Fitting a minibinder to phosphopantetheine adenylyltransferase

A surface that mixes greasy side chains, charges and exposed backbone poses a chemical problem: a partner has to cover the nonpolar parts without leaving polar groups stranded. This site on phosphopantetheine adenylyltransferase from Treponema pallidum is such a surface, and a 65-residue minibinder meets it mainly with its third strand and its helix. Every structure and outcome here is computed, so each verdict comes from a prediction and none from an experiment.

Target: MKAIFAGSFDPPTFGHLDLVLRARSLFAEVHVLVAVNVQKRYLLSECERVDLMRQVLGDRPGVYVFPWRSLVVTYARDVGARVLVRGVRNATDFCQEFDLAWVHRALDAGLETVFLAAKPCYAALRSSMVREVASFGGDVSTFVPRVVARLLQEKFTQA

Starting binder: MKIEIYKEGGMYFAFLFDSDDNLLLLGSTFADPENLEKIKELFLSAAENYAKISGDFDITLKYHN

A model of the two together, with the target as the first chain:
């Protein structure tokens, strides 16, 4: 089966990497969609987020990274994906993801949402926390791959 | 590997466990016969894919009615 893993990845984190690799162990293809919402402000550009995700995932058979500006269900139909993979960190995440899965099913009954529990060490890890720590000059190397940490440092030091 | 499916509150809940009882995958869908077959197929496919990595090809599925 082909699965989709969508997110902003602003920036990518070790939590995202873990979920993509675990999804790849369960599904023959994992399509990582870097969401582009024109009404959302991002710290990193679309190109930066796509490039970072490709660098951190490397050349892995069956893992594909693309930017996407439309509904996830439209991409799923175009490539014949039947599975949307979501990470959940706690019960609150699950309730929200459950409601969103209902919306996706209403738009395309052929697309099923499944869930991966975040590892305990990543349960509190959010891109927003990483952005906040980096904006104050904090060290984010325990939360993100080195290439991500370096780009964030450049964004905020303005050397 | 074990696939366990429960019906609760008008929903199906599906769980995939490895041989050490670690949770590999969780899913849910509205309880109707078509969705039961879809979620069974999905979880069997995921278990078969994982078996290629783990070497555990003993896959059981139990529907807790």
């Amino acid at each position: 089966m082909k699965a989709i893993f969508a997110g902003s990845f602003d920036p990518p984190t070790f939590g995202h990497l873990d979920l993509v690799l675990r999804a790849r162990s369960l599904f023959a293809e994992v399509h990582v969609l870097v969401a582009v919402n024109v009404q959302k402000r991002y710290l990193l550009s679309e190109c930066e987020r796509v490039d970072l995700m490709r660098q951190v995932l490397g050349d892995r058979p069956g893992v594909y990274v693309f930017p996407w500006r439309s509904l996830v269900v439209t991409y799923a139909r175009d490539v014949g994906a039947r599975v949307l993979v979501r990470g959940v960190r706690n019960a609150t995440d699950f309730c929200q993801e459950f409601d969103l899965a209902w919306v996706h099913r209403a738009l395309d009954a052929g697309l099923e949402t499944v869930f991966l529990a975040a590892k305990p060490c990543y349960a509190a890890l959010r891109s927003s926390m990483v952005r906040e720590v980096a904006s104050f000059g904090g060290d984010v190397s325990t939360f993100v791959p080195r290439v991500v940490a370096r780009l964030l440092q450049e964004k905020f030091t303005q050397a | 590997m074990k696939i366990e499916i429960y019906k609760e509150g008008g929903m199906y809940f599906a769980f995939l466990f490895d041989s050490d009882d670690n949770l590999l995958l969780l899913g849910s869908t509205f309880a109707d016969p078509e969705n039961l077959e879809k979620i069974k197929e999905l979880f069997l496919s995921a278990a078969e894919n994982y078996a290629k990595i783990s070497g555990d090809f003993d896959i059981t599925l139990k529907y807790h009615n």

Mutations are always in the binder, and each candidate is built on and compared with the best design so far.

1. What does N49A do to the binder's helix? The candidate is predicted to bind far worse. N49 rests against target loop residues L26 and F27 and hydrogen-bonds to the backbone of F27. Alanine has neither the reach nor the polar group for this, which may be why no reliable complex emerges. N49 stays.

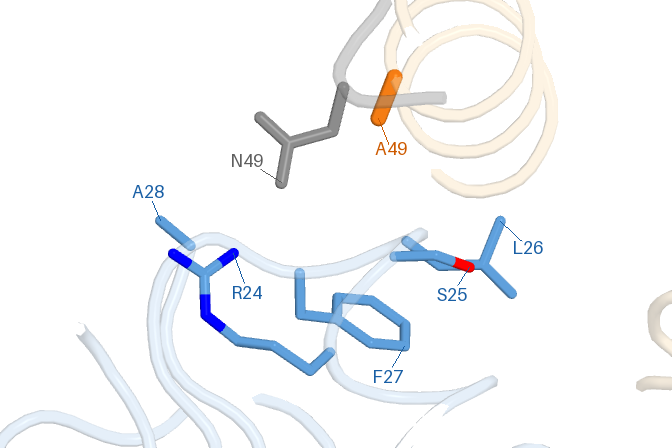
N49A beside target residues R24 to A28, with the old side chain in gray, the new one in orange and the target in blue. Throughout, dashed lines are the polar contacts of just the one model drawn; a bond that most other predictions lack is treated as absent in the text.

2. How does L24F, on the third strand, fare? It ranks worse and is dropped. Leucine only grazes target L26 and L116, whereas phenylalanine settles against L26. However, binder N49 loses its hydrogen bond and binder E41 loses contact with target M1, suggesting that the ring disturbs the neighboring helix.

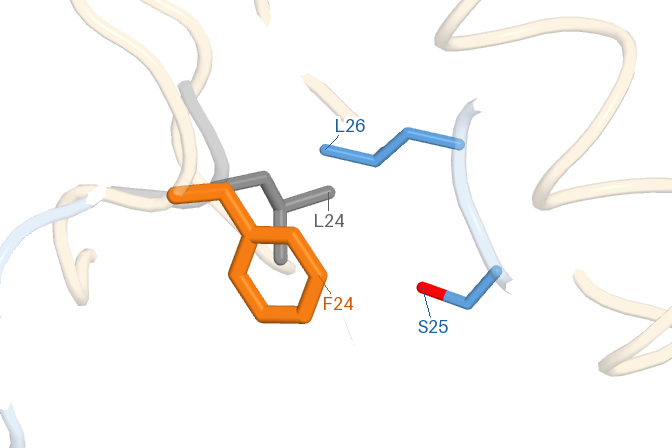
L24F with target S25 and L26.

3. What happens with L25A+N49E? Predicted binding is improved, and both mutations carry forward. E49 keeps the contacts with target L26 and F27, adds A28, and forms a salt bridge with target R24 in place of the backbone hydrogen bond. On the strand, A25 gives up leucine's packing against target L26, F27 and V114. The charge pair is a plausible source of the gain, but neither mutation is tested alone.

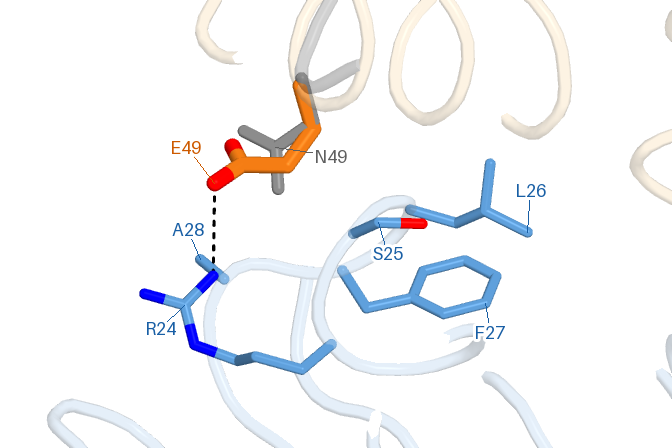
N49E with target residues R24 to A28.

4. Where does G27A+F30L+E49M leave the design? It is a much poorer predicted binder and is discarded. M49 still lies along the target loop but has no charge to pair with R24. On the strand, A27 gains target V114, L30 keeps target W102 but loses R105, and binder S28 no longer hydrogen-bonds to R105. The lost polar contacts may matter, though the mutations cannot be separated.

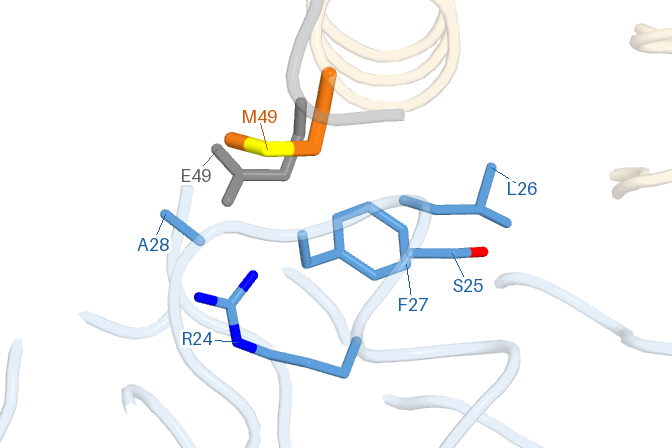
E49M with target residues R24 to A28.

5. What about S28D, on the third strand? Predicted binding is sharply reduced, so serine stays. The backbone of S28 hydrogen-bonds to target R105, and an acid might seem a natural partner for that arginine. Yet the variant has no dependable pose. Target F98 and F115 are also nearby, and burying a carboxylate beside those rings is probably costly.

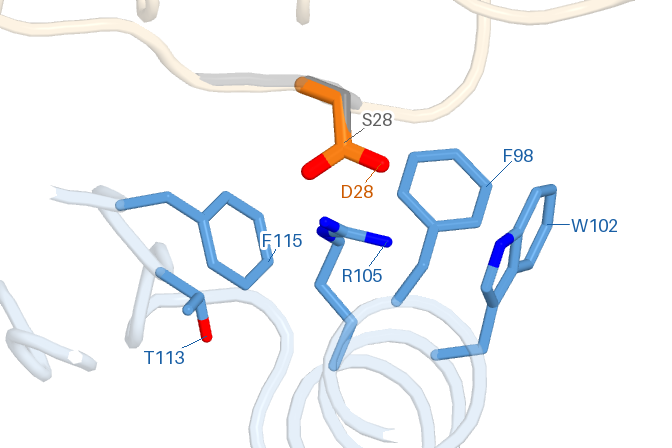
S28D laid onto the earlier design's pose, with target F98, W102, R105, T113 and F115.

6. Does F13L, on the second strand, make a difference? Predicted binding is essentially unchanged, and F13 is retained. Its ring leans on target F98, while leucine makes no consistent contact with the target. That ring contact appears dispensable.

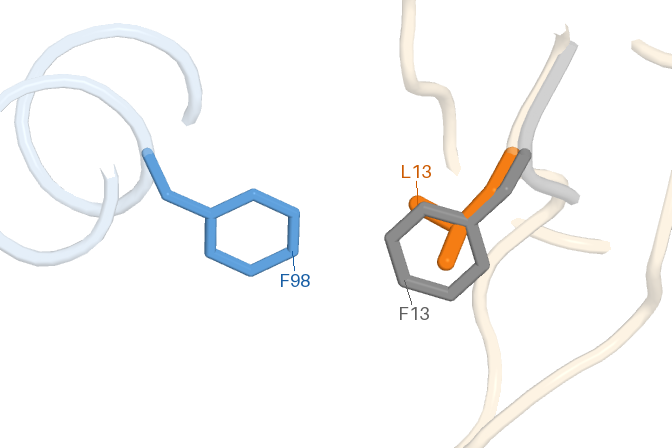
F13L with target F98.

7. How does S28M compare? This candidate is predicted to bind better and becomes the best design so far. Methionine packs against target F94, F98 and F115. The backbone hydrogen bond to target R105 goes, but binder T29 now bonds to that arginine. A flexible, nonpolar chain seems to suit this aromatic cluster better than a small hydroxyl or an acid.

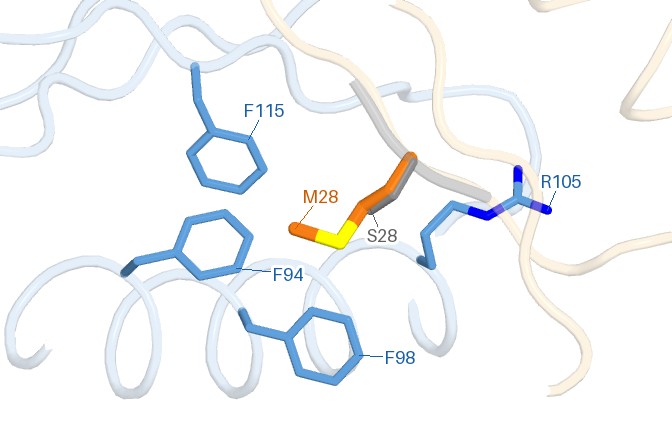
S28M with target F94, F98, R105 and F115.

8. What comes of A46I in the helix? It ranks far worse and is not kept. A46 sits against target L26 and F27, and with isoleucine the prediction finds no convincing arrangement. The likely reason is that the helix approaches the loop too closely to admit a branched side chain.

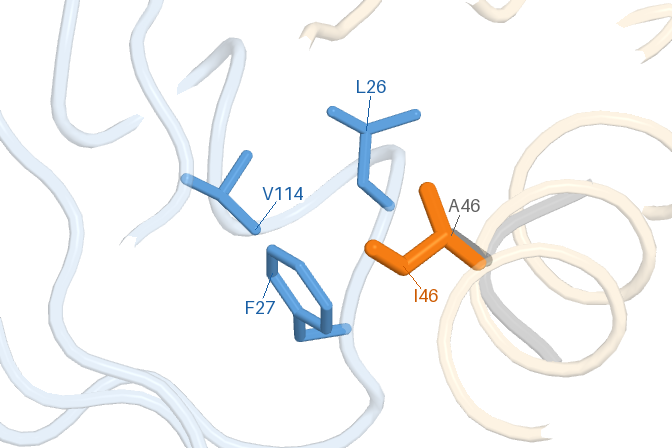
A46I laid onto the earlier design's pose, with target L26, F27 and V114.

9. What is the effect of L24A+F30I on the third strand? The pair is computed to be strongly unfavorable and is set aside. L24 by now packs against target L26, which alanine only brushes, and binder A46 loses target F27. I30 still meets target W102, as phenylalanine does. Thinner packing around the loop could be responsible, but a cost from F30I cannot be excluded.

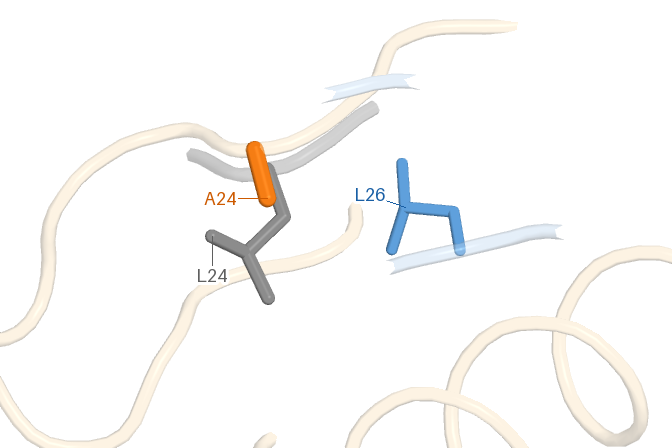
L24A with target L26.

10. How does L26D+K38R+A46M turn out? It is predicted to bind far worse, with no trustworthy pose, and none of it is kept. Binder L26 pairs its backbone with target F115 and packs against F94 and F115, an unwelcoming setting for aspartate. Methionine may crowd position 46, as isoleucine seems to, while K38 only skims target R82 and A109. No single mutation can be blamed.

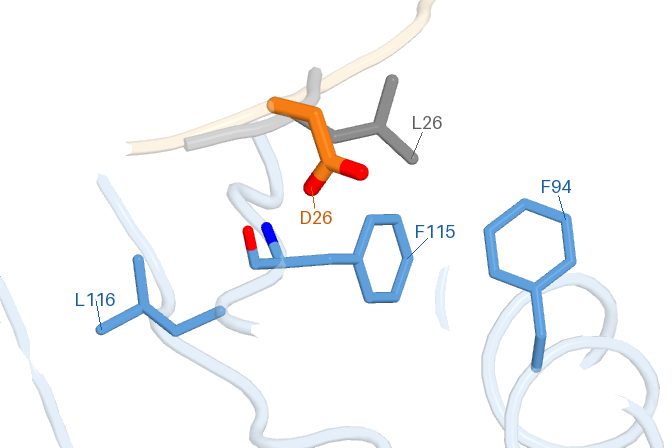
L26D laid onto the earlier design's pose, with target F94, F115 and L116.

11. And E49P? The result is a far poorer predicted binder, so glutamate remains. E49 supplies the salt bridge to target R24 and packing along the adjacent loop. Proline cannot form that bridge and tends to distort helices, and either could explain the lack of a credible complex.

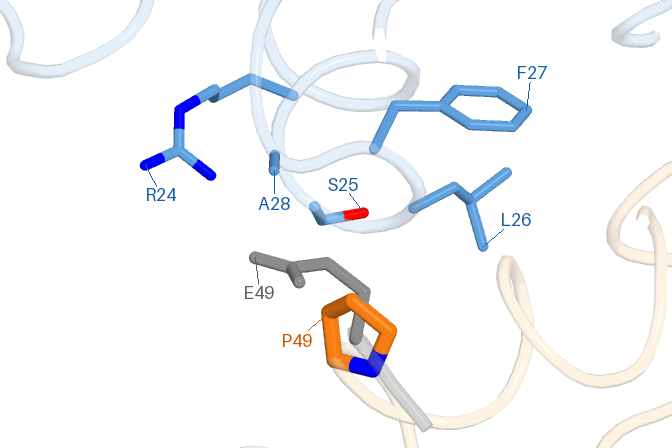
E49P with target residues R24 to A28.

12. What follows from E41D in the helix? It ranks about the same, and E41 stays. Glutamate lies against target M1 and forms a salt bridge with target R82. The shorter aspartate loses the bridge and hardly reaches M1, and binder M28 slips off target F94. This charge pair apparently contributes little.

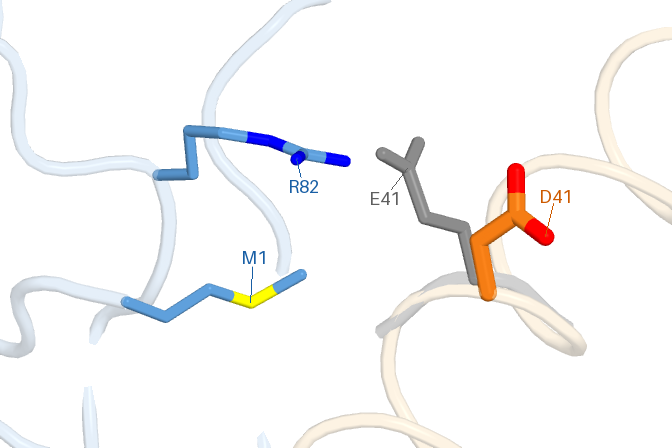
E41D with target M1 and R82.

13. How does L26I play out on the third strand? Predicted binding holds level, and leucine is retained. Isoleucine preserves the backbone hydrogen bond with target F115 but loses the packing on F94 and F115, while binder A46 loses target F27. The strand pairing may matter more than the exact shape of this nonpolar side chain.

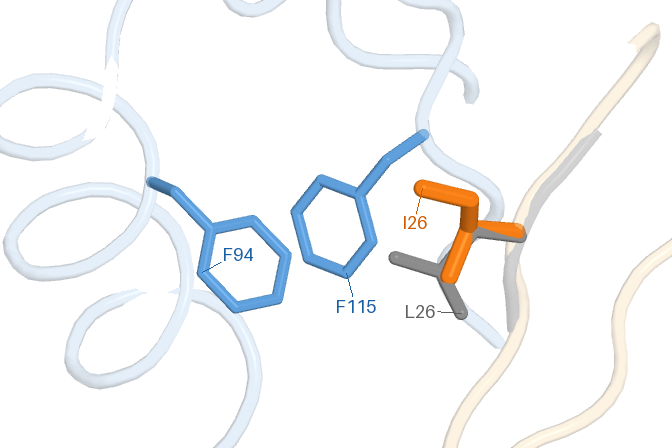
L26I with target F94 and F115.

14. What does A25L+L42I+K62R bring? The combination is computed to be favorable, and all three mutations carry forward. Restored L25 packs against target L26 and V114, which alanine only grazes. In the helix, I42 keeps target M1, V83 and E112 but releases F27 and V114. Position 62, on the fourth strand, has no lasting target contact with either side chain. Binder K38 gains a hydrogen bond to the backbone of target A109, while binder M28 loses target F115. Refilling position 25 may help, but the credit cannot be assigned.

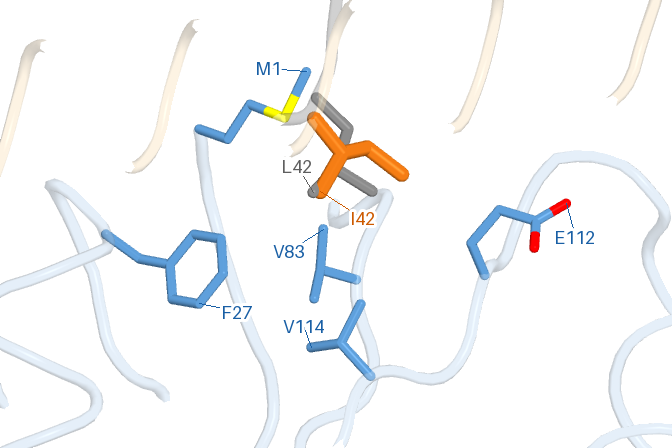
L42I with target M1, F27, V83, E112 and V114.

15. Where does L16I+L25I land? Predicted binding is reduced, so both leucines stay. On the second strand, I16 loses a faint contact with target L26. I25 adds target F27 and L116 to L26 and V114, and binder F43 also reaches V114. These broader contacts do not explain the decline.

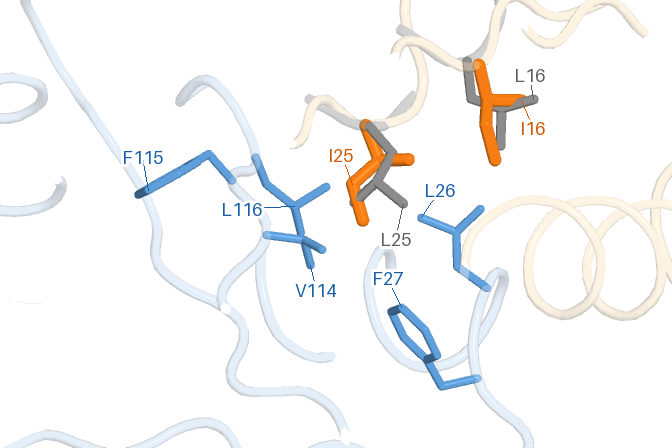
L25I and L16I with target L26, F27, V114, F115 and L116.

16. What results from F30V+K38R+S45T? The candidate ranks about the same and is not adopted. V30 falls away from target W102. R38 loses lysine's hydrogen bond to target A109 and puts positive charge near target R105, while T45 meets target M1 just as serine does. Binder T29 gains a hydrogen bond to target E112, and binder E41 loses M1. The changes may be minor, or they may offset one another.

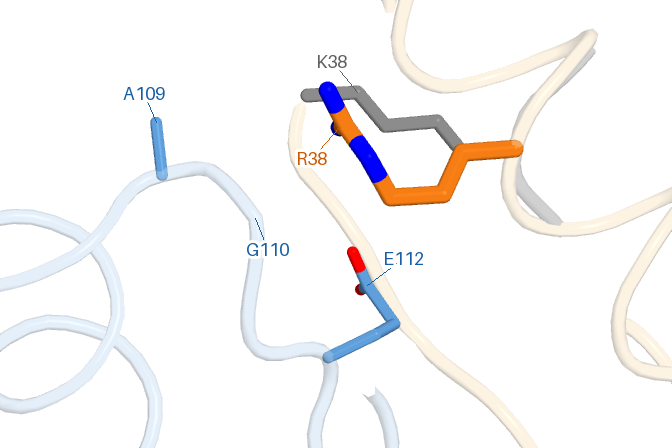
K38R with target A109, G110 and E112.

The best design overall is candidate 14, which differs from the start by S28M+L42I+N49E+K62R. It is predicted to bind far better than the starting binder, and its interface is modelled with confidence.

Final binder: MKIEIYKEGGMYFAFLFDSDDNLLLLGMTFADPENLEKIKEIFLSAAEEYAKISGDFDITLRYHN

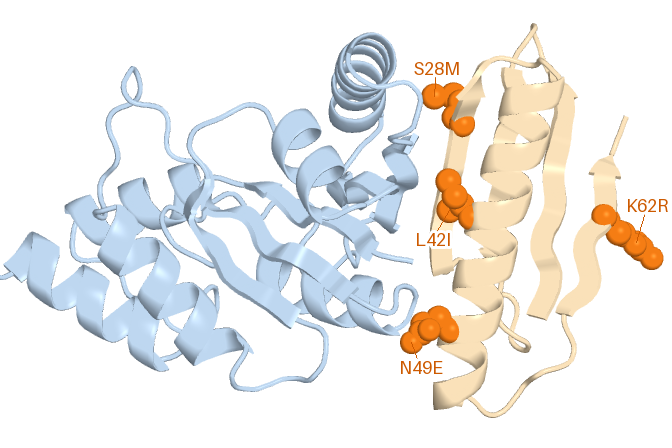
The final complex, with the target in pale blue, the binder in pale orange and side chains that differ from the start as orange spheres.

So what does this target want? The predictions favor a strand that pairs with the backbone of target F115 through binder position 26, where leucine or isoleucine serves. They favor methionine at 28, against target F94 and F98, and leucines at 24 and 25 beside target L26, though the evidence for 25 comes only from combined mutations.

On the binder's helix, they favor a nonpolar residue at 42 near target M1 and V83, a small alanine at 46 against target L26 and F27, and a glutamate at 49 that both packs along that loop and reaches target R24. The ring at binder position 13 and the salt bridge from 41 appear less important.

The predictions argue against aspartate at binder position 28 and probably at 26, phenylalanine at 24, extra bulk at 46, and alanine or proline at 49.